# Reading a minibinder interface on a Bacteroidales DUF3108 protein

Our starting design is a 78-residue minibinder that lays two helices against its target, a DUF3108 domain-containing protein from Bacteroidales. Every structure and binding effect here is computed, and none is measured.

Target sequence: MKRFLSIIILGSFAYMPLSAKVVRNYGSTSDNVLTFAVDSIDYRKDLTRVYGKIHGRPHTSNRIDEVQYISTGNAMMSTDIDGVDFRRYFQWEDDGLIPIEIDFPATKPDSGVQLLFTTAHGQSTTTVKKIATKHR

Starting design: SEELRELKSRVFRRFNEEFQFMDEIEDLIEKLHKEGVISKEEAKRLLQKLYAIVDELFKKEDKAFDIFQELEELEAQQ

The two are predicted to dock like this:
Amino acid sequence: MKRFLSIIILGSFAYMPLSAKVVRNYGSTSDNVLTFAVDSIDYRKDLTRVYGKIHGRPHTSNRIDEVQYISTGNAMMSTDIDGVDFRRYFQWEDDGLIPIEIDFPATKPDSGVQLLFTTAHGQSTTTVKKIATKHR
Amino acid sequence: SEELRELKSRVFRRFNEEFQFMDEIEDLIEKLHKEGVISKEEAKRLLQKLYAIVDELFKKEDKAFDIFQELEELEAQQ
């Protein structure tokens, strides 16, 4: 399957720019922000798993359609997610936190990692620093 | 109060159900296009209408959150 979202992306993206509602991880706040706090990254032989928590206003909703792992000279699509489901609206509870795990193809550790979330409110970028096992 | 907490829970559960229905409608539109029942242009038009409804749901959800936040602050002052 080469182009899962081509119908929606081709028709909707060009005419209704979702980026007008996007809130970035740094230097931007809005009622519809998707903030992701990375806890750790597990670089296994068979996959790379990112652990963290998505933050939001309690009781508000969003949806994650996909995540890209972007490193120096490389970009990988997520293959799975746990804690929420791809392309399904979720709602934060009273604490405004949902623990999630995001799977990517196996890769080597890199110091310059960005995670690009495609959400119901547009794209959101999380820059990851200090993912090494500095305090284990 | 317990009354405020229970009403808040009921209200936001109702919003969650509405968003679940939006997911179901989107799935149906995509399925009908994949099966050739509707054209690419018809799917786009229907999805644009659906996303307009989703935008209104987000606005209502945000307003409800603001009302409950204010109510909780006022109760905490008692």

On binder helix 1, Lys8, Phe12, Asn16 and Phe19 rest against a surface formed by target His59, Ser61, Tyr89 and Gln91. Farther along, Asp23, Glu26, Asp27 and Glu30 form salt bridges with a cluster of target arginines, Arg63, Arg87 and Arg88. Helix 2 runs from target Tyr89 and His121, past Thr60 and Ser61, to Arg57.

Each variant is made from and compared with the best design so far, which we call the reference.

## 1. E61S

Binder Glu61, on helix 2, lies against target Thr60 and Ser61 and hydrogen-bonds to that serine's backbone and side chain. Is E61S good or bad for binding?

Very bad, the prediction says. No reliable pose emerges, probably because serine is too short to reach the target strand.

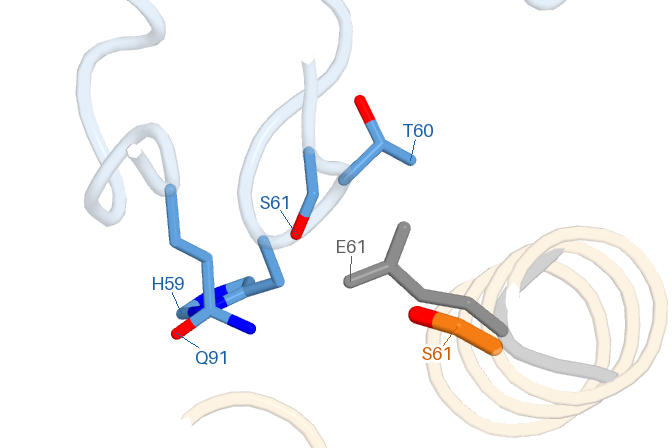
E61S is overlaid on the reference pose, with the old side chain gray, the new one orange, and target His59, Thr60, Ser61 and Gln91 blue. The close-ups each come from a single predicted structure, whose polar contacts are dashed; a bond that most other predictions lack is treated as absent in the text.

## 2. F19S/E26V

On binder helix 1, Phe19 touches target Ser61 and Tyr89, while Glu26 pairs with target Arg63. What happens if we introduce F19S/E26V?

Predicted binding drops sharply, and the binder has no convincing placement. An aromatic ring and a charge disappear together, so either loss could be responsible.

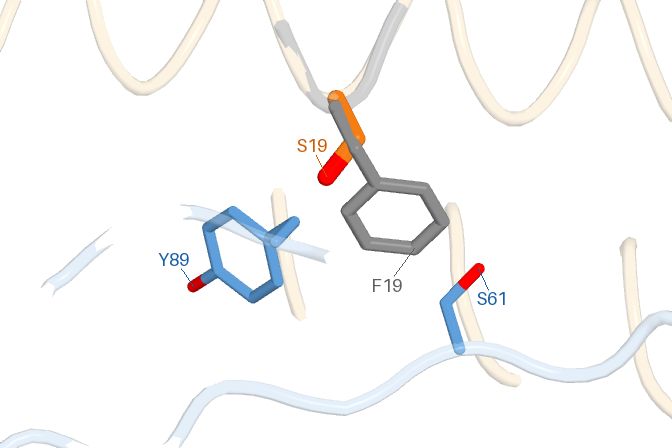
F19S is shown on the reference pose beside target Ser61 and Tyr89.

## 3. E26Y

Now binder Glu26, the partner of target Arg63, changes alone. Is E26Y likely to strengthen binding?

No, it is predicted to weaken it greatly, leaving the pose uncertain. A bulky, neutral ring presumably cannot stand in for a carboxylate beside arginine.

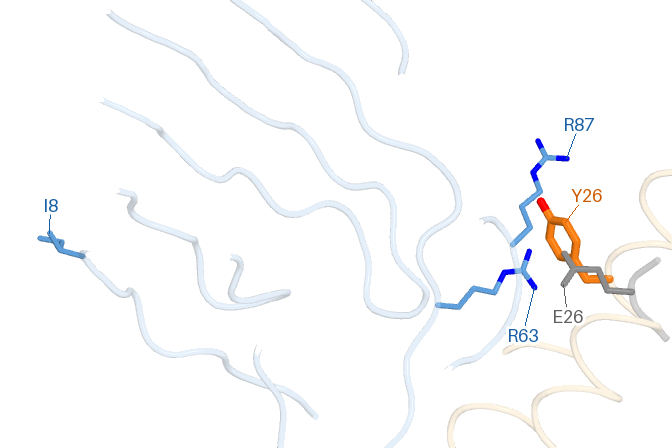
E26Y appears with target Ile8, Arg63 and Arg87.

## 4. F65Y

Binder Phe65, on helix 2, leans on the target loop at Arg57 and Pro58. Can F65Y be regarded as beneficial?

Yes, modelled binding improves, and this variant becomes the reference. Tyr65 keeps those contacts and also reaches target Thr60. The hydroxyl may suit this polar edge while the ring preserves the packing.

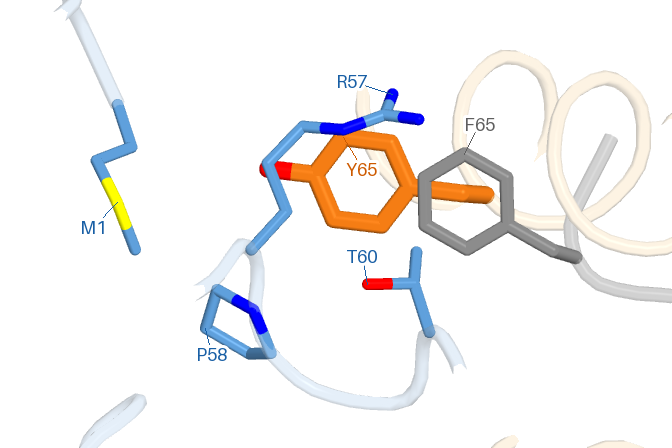
F65Y is drawn with target Arg57, Pro58 and Thr60.

## 5. K8Q/D27E

On binder helix 1, Lys8 rests on target His59, and Asp27 forms a salt bridge with target Arg88. Is the binder improved by K8Q/D27E?

It appears not: predicted binding is about the same, and the reference stays. Gln8 and Glu27 keep the same partners in the same way, which probably explains the tie.

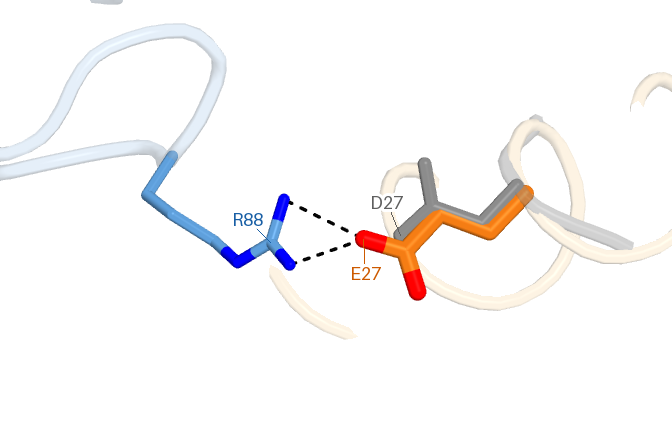
D27E is shown by target Arg88, with the reference laid onto the new pose.

## 6. D27Q/E61D

Binder Asp27 pairs with target Arg88, while binder Glu61 touches target Thr60 and hydrogen-bonds to target Ser61 and Gln91. Does D27Q/E61D improve complementarity?

No, computed binding is much worse. The binder sits differently, with Gln27 making no lasting contact and Asp61 now pairing with target Arg88. Neutralizing one acid and shortening another may undo the original alignment.

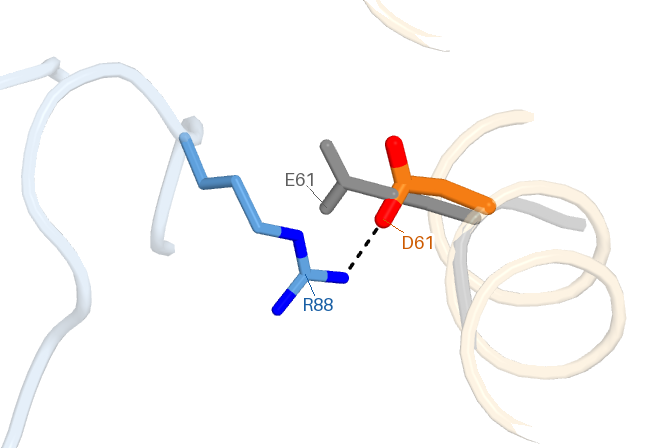
E61D appears with target Arg88, the reference overlaid on the new pose.

## 7. N16F/Y51Q

Binder Asn16, on helix 1, touches target Gln91, while Tyr51, on helix 2, has no consistent partner. Is N16F/Y51Q good or bad for binding?

Good, by prediction, and both mutations enter the reference. Phe16 spreads across target Tyr89, Phe90 and Gln91, while Gln51 only grazes target Ala120. Aromatic packing is a plausible reason, though this pair cannot separate the contributions.

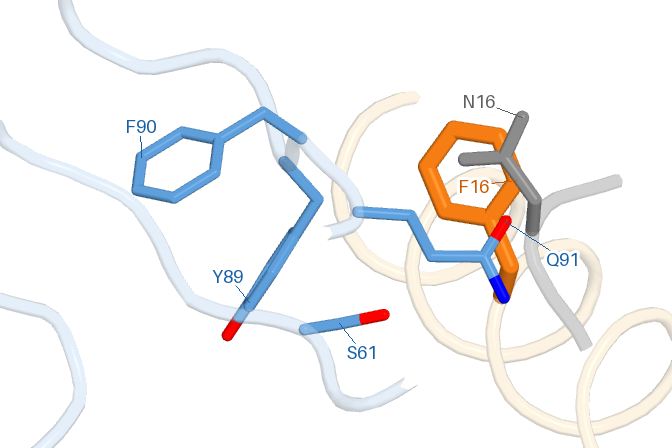
N16F is shown among target Ser61, Tyr89, Phe90 and Gln91.

## 8. D27L

Binder Asp27 still forms its salt bridge with target Arg88. Suppose we introduce D27L: what happens to binding?

It is predicted to decrease. Leu27 finds no regular partner, which suggests that the negative charge shared by aspartate and glutamate is what matters here.

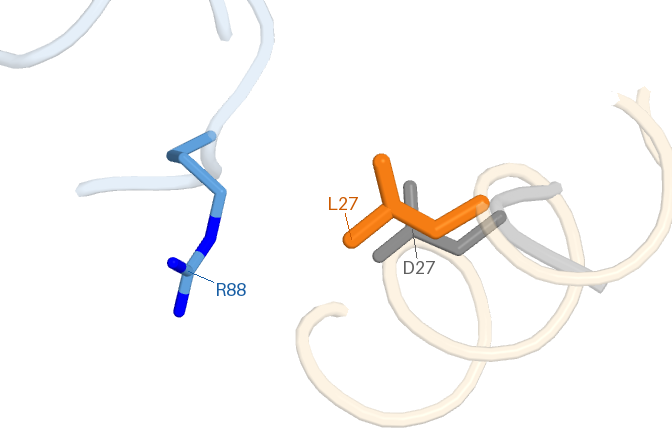
D27L is drawn beside target Arg88.

## 9. D23L/F58H

Binder Asp23, on helix 1, pairs with target Arg63, touches target Arg88 and Tyr89, and hydrogen-bonds to that tyrosine's backbone. Phe58, on helix 2, meets target Tyr89, Ala120 and His121. Is D23L/F58H likely to strengthen binding?

No, it is expected to weaken it. Leu23 lies against target Arg87 and Tyr89, and His58 touches and hydrogen-bonds to target His121. Binder Asp27 switches from target Arg88 to Arg87, and binder Phe12 loses its backbone hydrogen bond to target Gln91. The new contacts apparently fail to repay the losses, but we cannot blame either mutation alone.

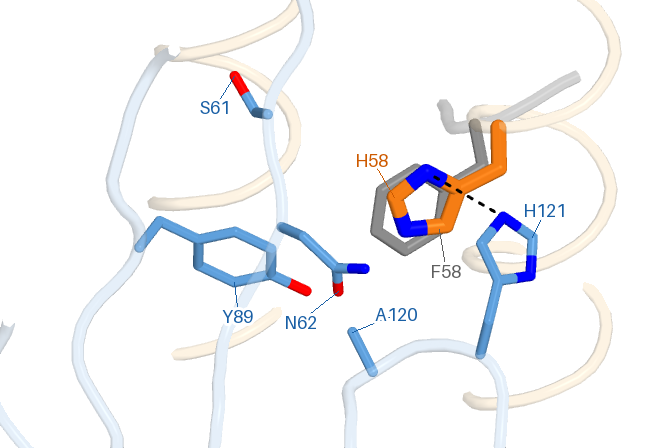
F58H appears with target Tyr89, Ala120 and His121.

## 10. F19I/E61Q

Binder Phe19 sits on target Ser61 and Tyr89, while binder Glu61 touches target Thr60 and hydrogen-bonds to the backbone of target Ser61. Can F19I/E61Q be considered beneficial?

No, it is predicted to be severely detrimental, with no dependable pose. Isoleucine stays hydrophobic and glutamine keeps the length, so the flat ring, the charge or both may be needed.

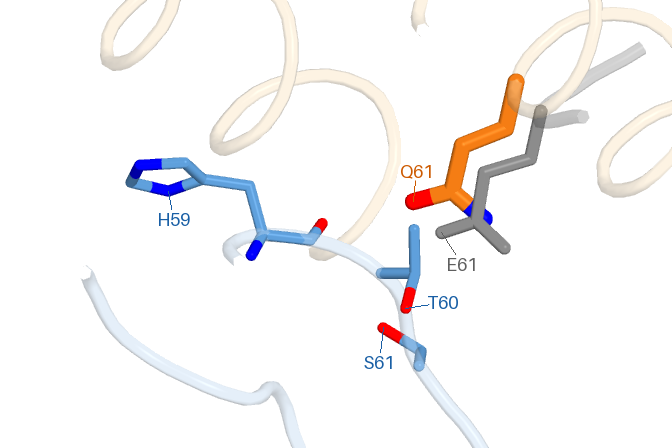
E61Q is shown with target His59, Thr60 and Ser61.

## 11. D23W

Binder Asp23 fits against target Arg88 and Tyr89, holding target Arg63 and the Tyr89 backbone. Is the binder improved by D23W?

It appears not: modelled binding worsens greatly, and no clear placement is found. Tryptophan lacks the charge and is probably too large for this spot.

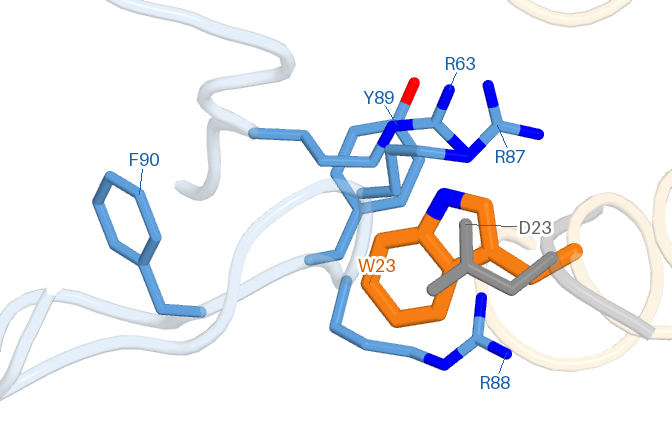
D23W is laid onto the reference pose near target Arg63, Arg87, Arg88 and Tyr89.

## 12. D62P

Binder Asp62, within helix 2, forms a salt bridge with target Arg57. Does D62P improve the fit?

No, predicted binding falls steeply, and the pose is unresolved. Proline removes the charge and lacks the backbone hydrogen that a helix uses, so both effects may contribute.

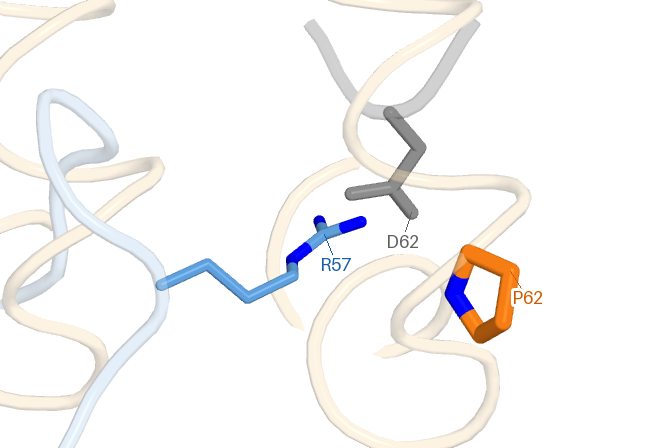
D62P is placed on the reference pose beside target Arg57.

## 13. D23P

We return to binder Asp23 and its target partners Arg63, Arg88 and Tyr89. Is D23P good or bad for binding?

Bad, by a wide computed margin, and no credible pose results. Like leucine and tryptophan, proline gives up the carboxylate, and it may also distort helix 1.

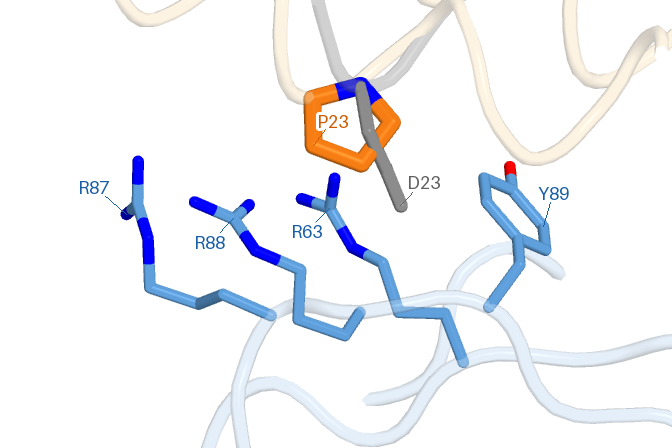
D23P is overlaid on the reference pose with target Arg63, Arg87, Arg88 and Tyr89.

## 14. F16P

Binder Phe16 covers target Tyr89, Phe90 and Gln91. What happens when we introduce F16P?

Predicted binding decreases greatly. Pro16 retains only target Gln91, and binder Tyr65 leaves target Thr60, although binder Glu61 gains hydrogen bonds. Lost aromatic packing and a strained helix are both likely causes.

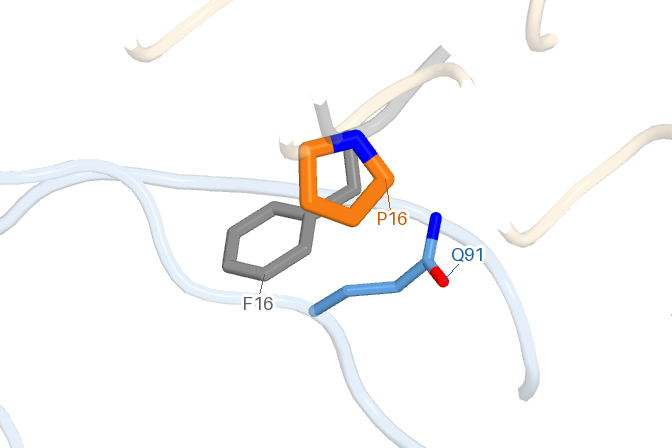
F16P appears by target Gln91, with the reference laid onto the new pose.

## 15. Q51E/F58W

On binder helix 2, Gln51 brushes target Ala120, and Phe58 contacts target Tyr89, Ala120 and His121. Is Q51E/F58W likely to strengthen binding?

Yes, according to the prediction, and the reference takes both mutations. Glu51 lightly contacts target Met1, Lys2 and Arg3, while Trp58 rests on target His121 alone. Binder Phe12 gains target Thr60 and binder Phe19 gains target His121, but binder Asp23 loses some packing. The larger ring may seat the helices better, though the contacts offer no simple explanation.

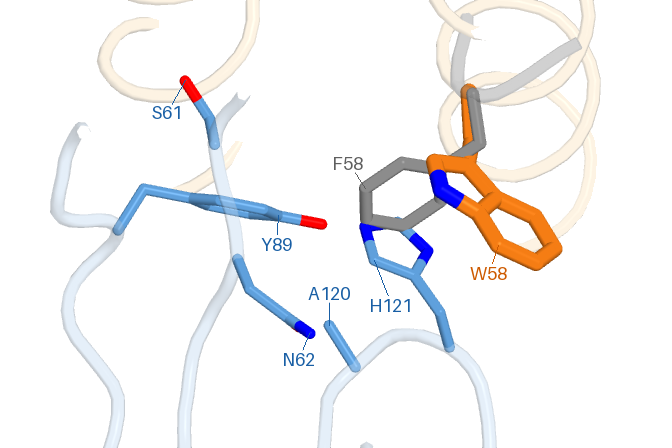
F58W is drawn with target Tyr89, Ala120 and His121.

## 16. F19K/E30D

On binder helix 1, Phe19 now touches target Ser61, Tyr89 and His121, and Glu30 pairs with target Arg87. Can F19K/E30D be regarded as helpful for engaging the target?

No, its computed effect is strongly detrimental. Lys19 hydrogen-bonds to target Ser61 and keeps Tyr89 but loses His121, and binder Phe12 loses its hydrogen bond to target Gln91. Asp30 preserves the salt bridge, so suspicion falls on placing a charge among aromatic rings, though that mutation is not tested alone.

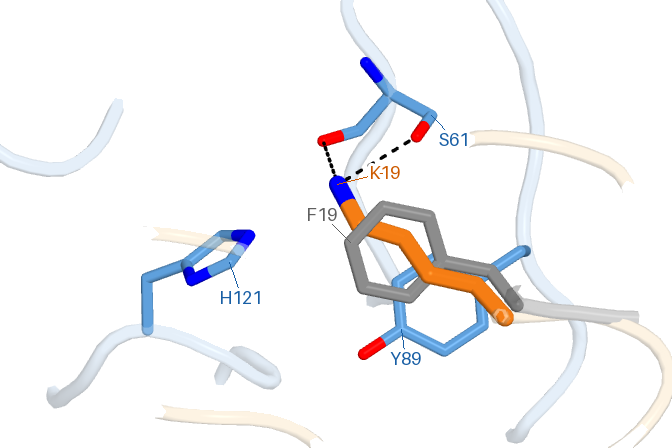
F19K is shown among target Ser61, Tyr89 and His121.

## 17. E51Q

Binder Glu51 only skims target Met1, Lys2 and Arg3. Is the binder improved by E51Q?

It appears not: predicted binding hardly changes, and the reference keeps Glu51. The pose shifts, and Gln51 hydrogen-bonds to the backbone of target Ala120. Since this reversal makes so little difference, Trp58 probably accounts for the gain in variant 15.

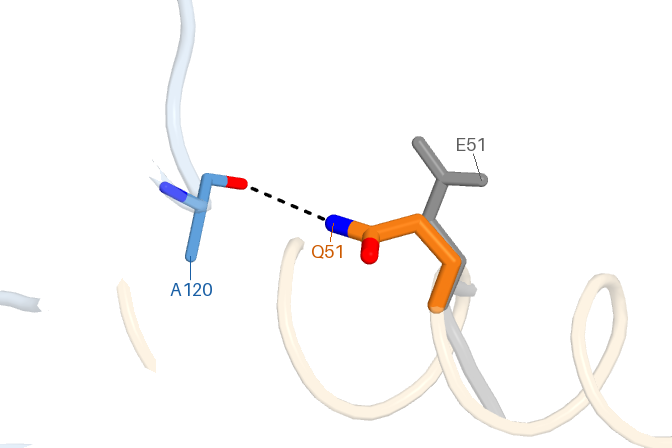
E51Q is drawn by target Ala120, with the reference overlaid on the new pose.

## 18. R13H/V54W

Binder Arg13, on helix 1, makes slight contact with target Gln91, and Val54, on helix 2, lies against target Arg3. Does R13H/V54W improve complementarity?

No, modelled binding is far worse, with no trustworthy pose. Tryptophan may crowd a space that suits valine, although we cannot exclude an effect of His13.

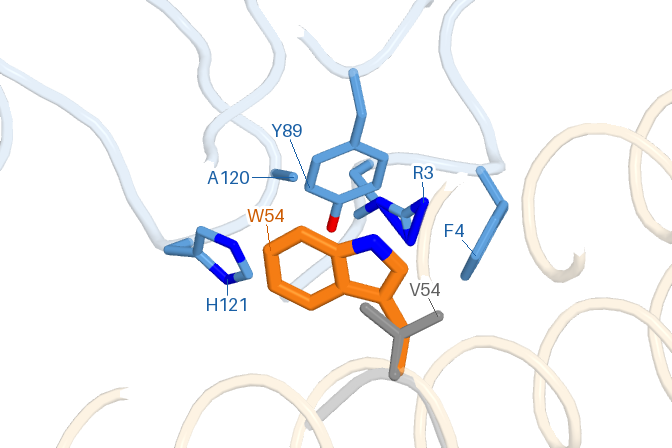
V54W is laid onto the reference pose near target Arg3, Phe4, Tyr89, Ala120 and His121.

## What the target wants from a binder

The best design overall is variant 15, which carries N16F/Y51E/F58W/F65Y relative to the start. It is predicted to bind far better than the starting design, with a confidently modelled interface.

Final design: SEELRELKSRVFRRFFEEFQFMDEIEDLIEKLHKEGVISKEEAKRLLQKLEAIVDELWKKEDKAYDIFQELEELEAQQ

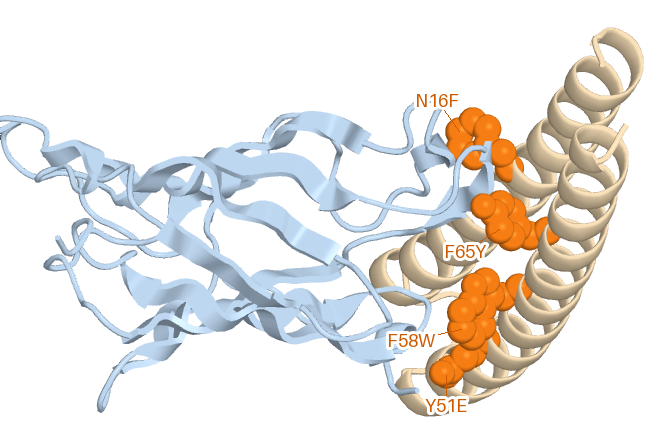
The final complex shows the target in pale blue and the binder in pale orange, with side chains that differ from the start as orange spheres.

The predictions favor aromatic packing flanked by acids. Binder Phe12, Phe16 and Phe19 cover the target surface around His59 to Ser61 and Tyr89 to Gln91. Tryptophan is favored at binder position 58, against target His121, and tyrosine at 65, against target Arg57 and Thr60.

Acids at binder positions 23, 26, 27 and 30 match target Arg63, Arg87 and Arg88, and either aspartate or glutamate appears to serve at 27. Binder Asp62 pairs with target Arg57, while position 61 favors glutamate, which reaches the backbone of target Ser61. Binder positions 8 and 51 look more forgiving.

The predictions argue against removing the acids at binder positions 23, 26, 27 and 61, or putting proline in either helix. They also caution against replacing Phe19 or adding bulk at Val54, although that evidence comes only from paired mutations.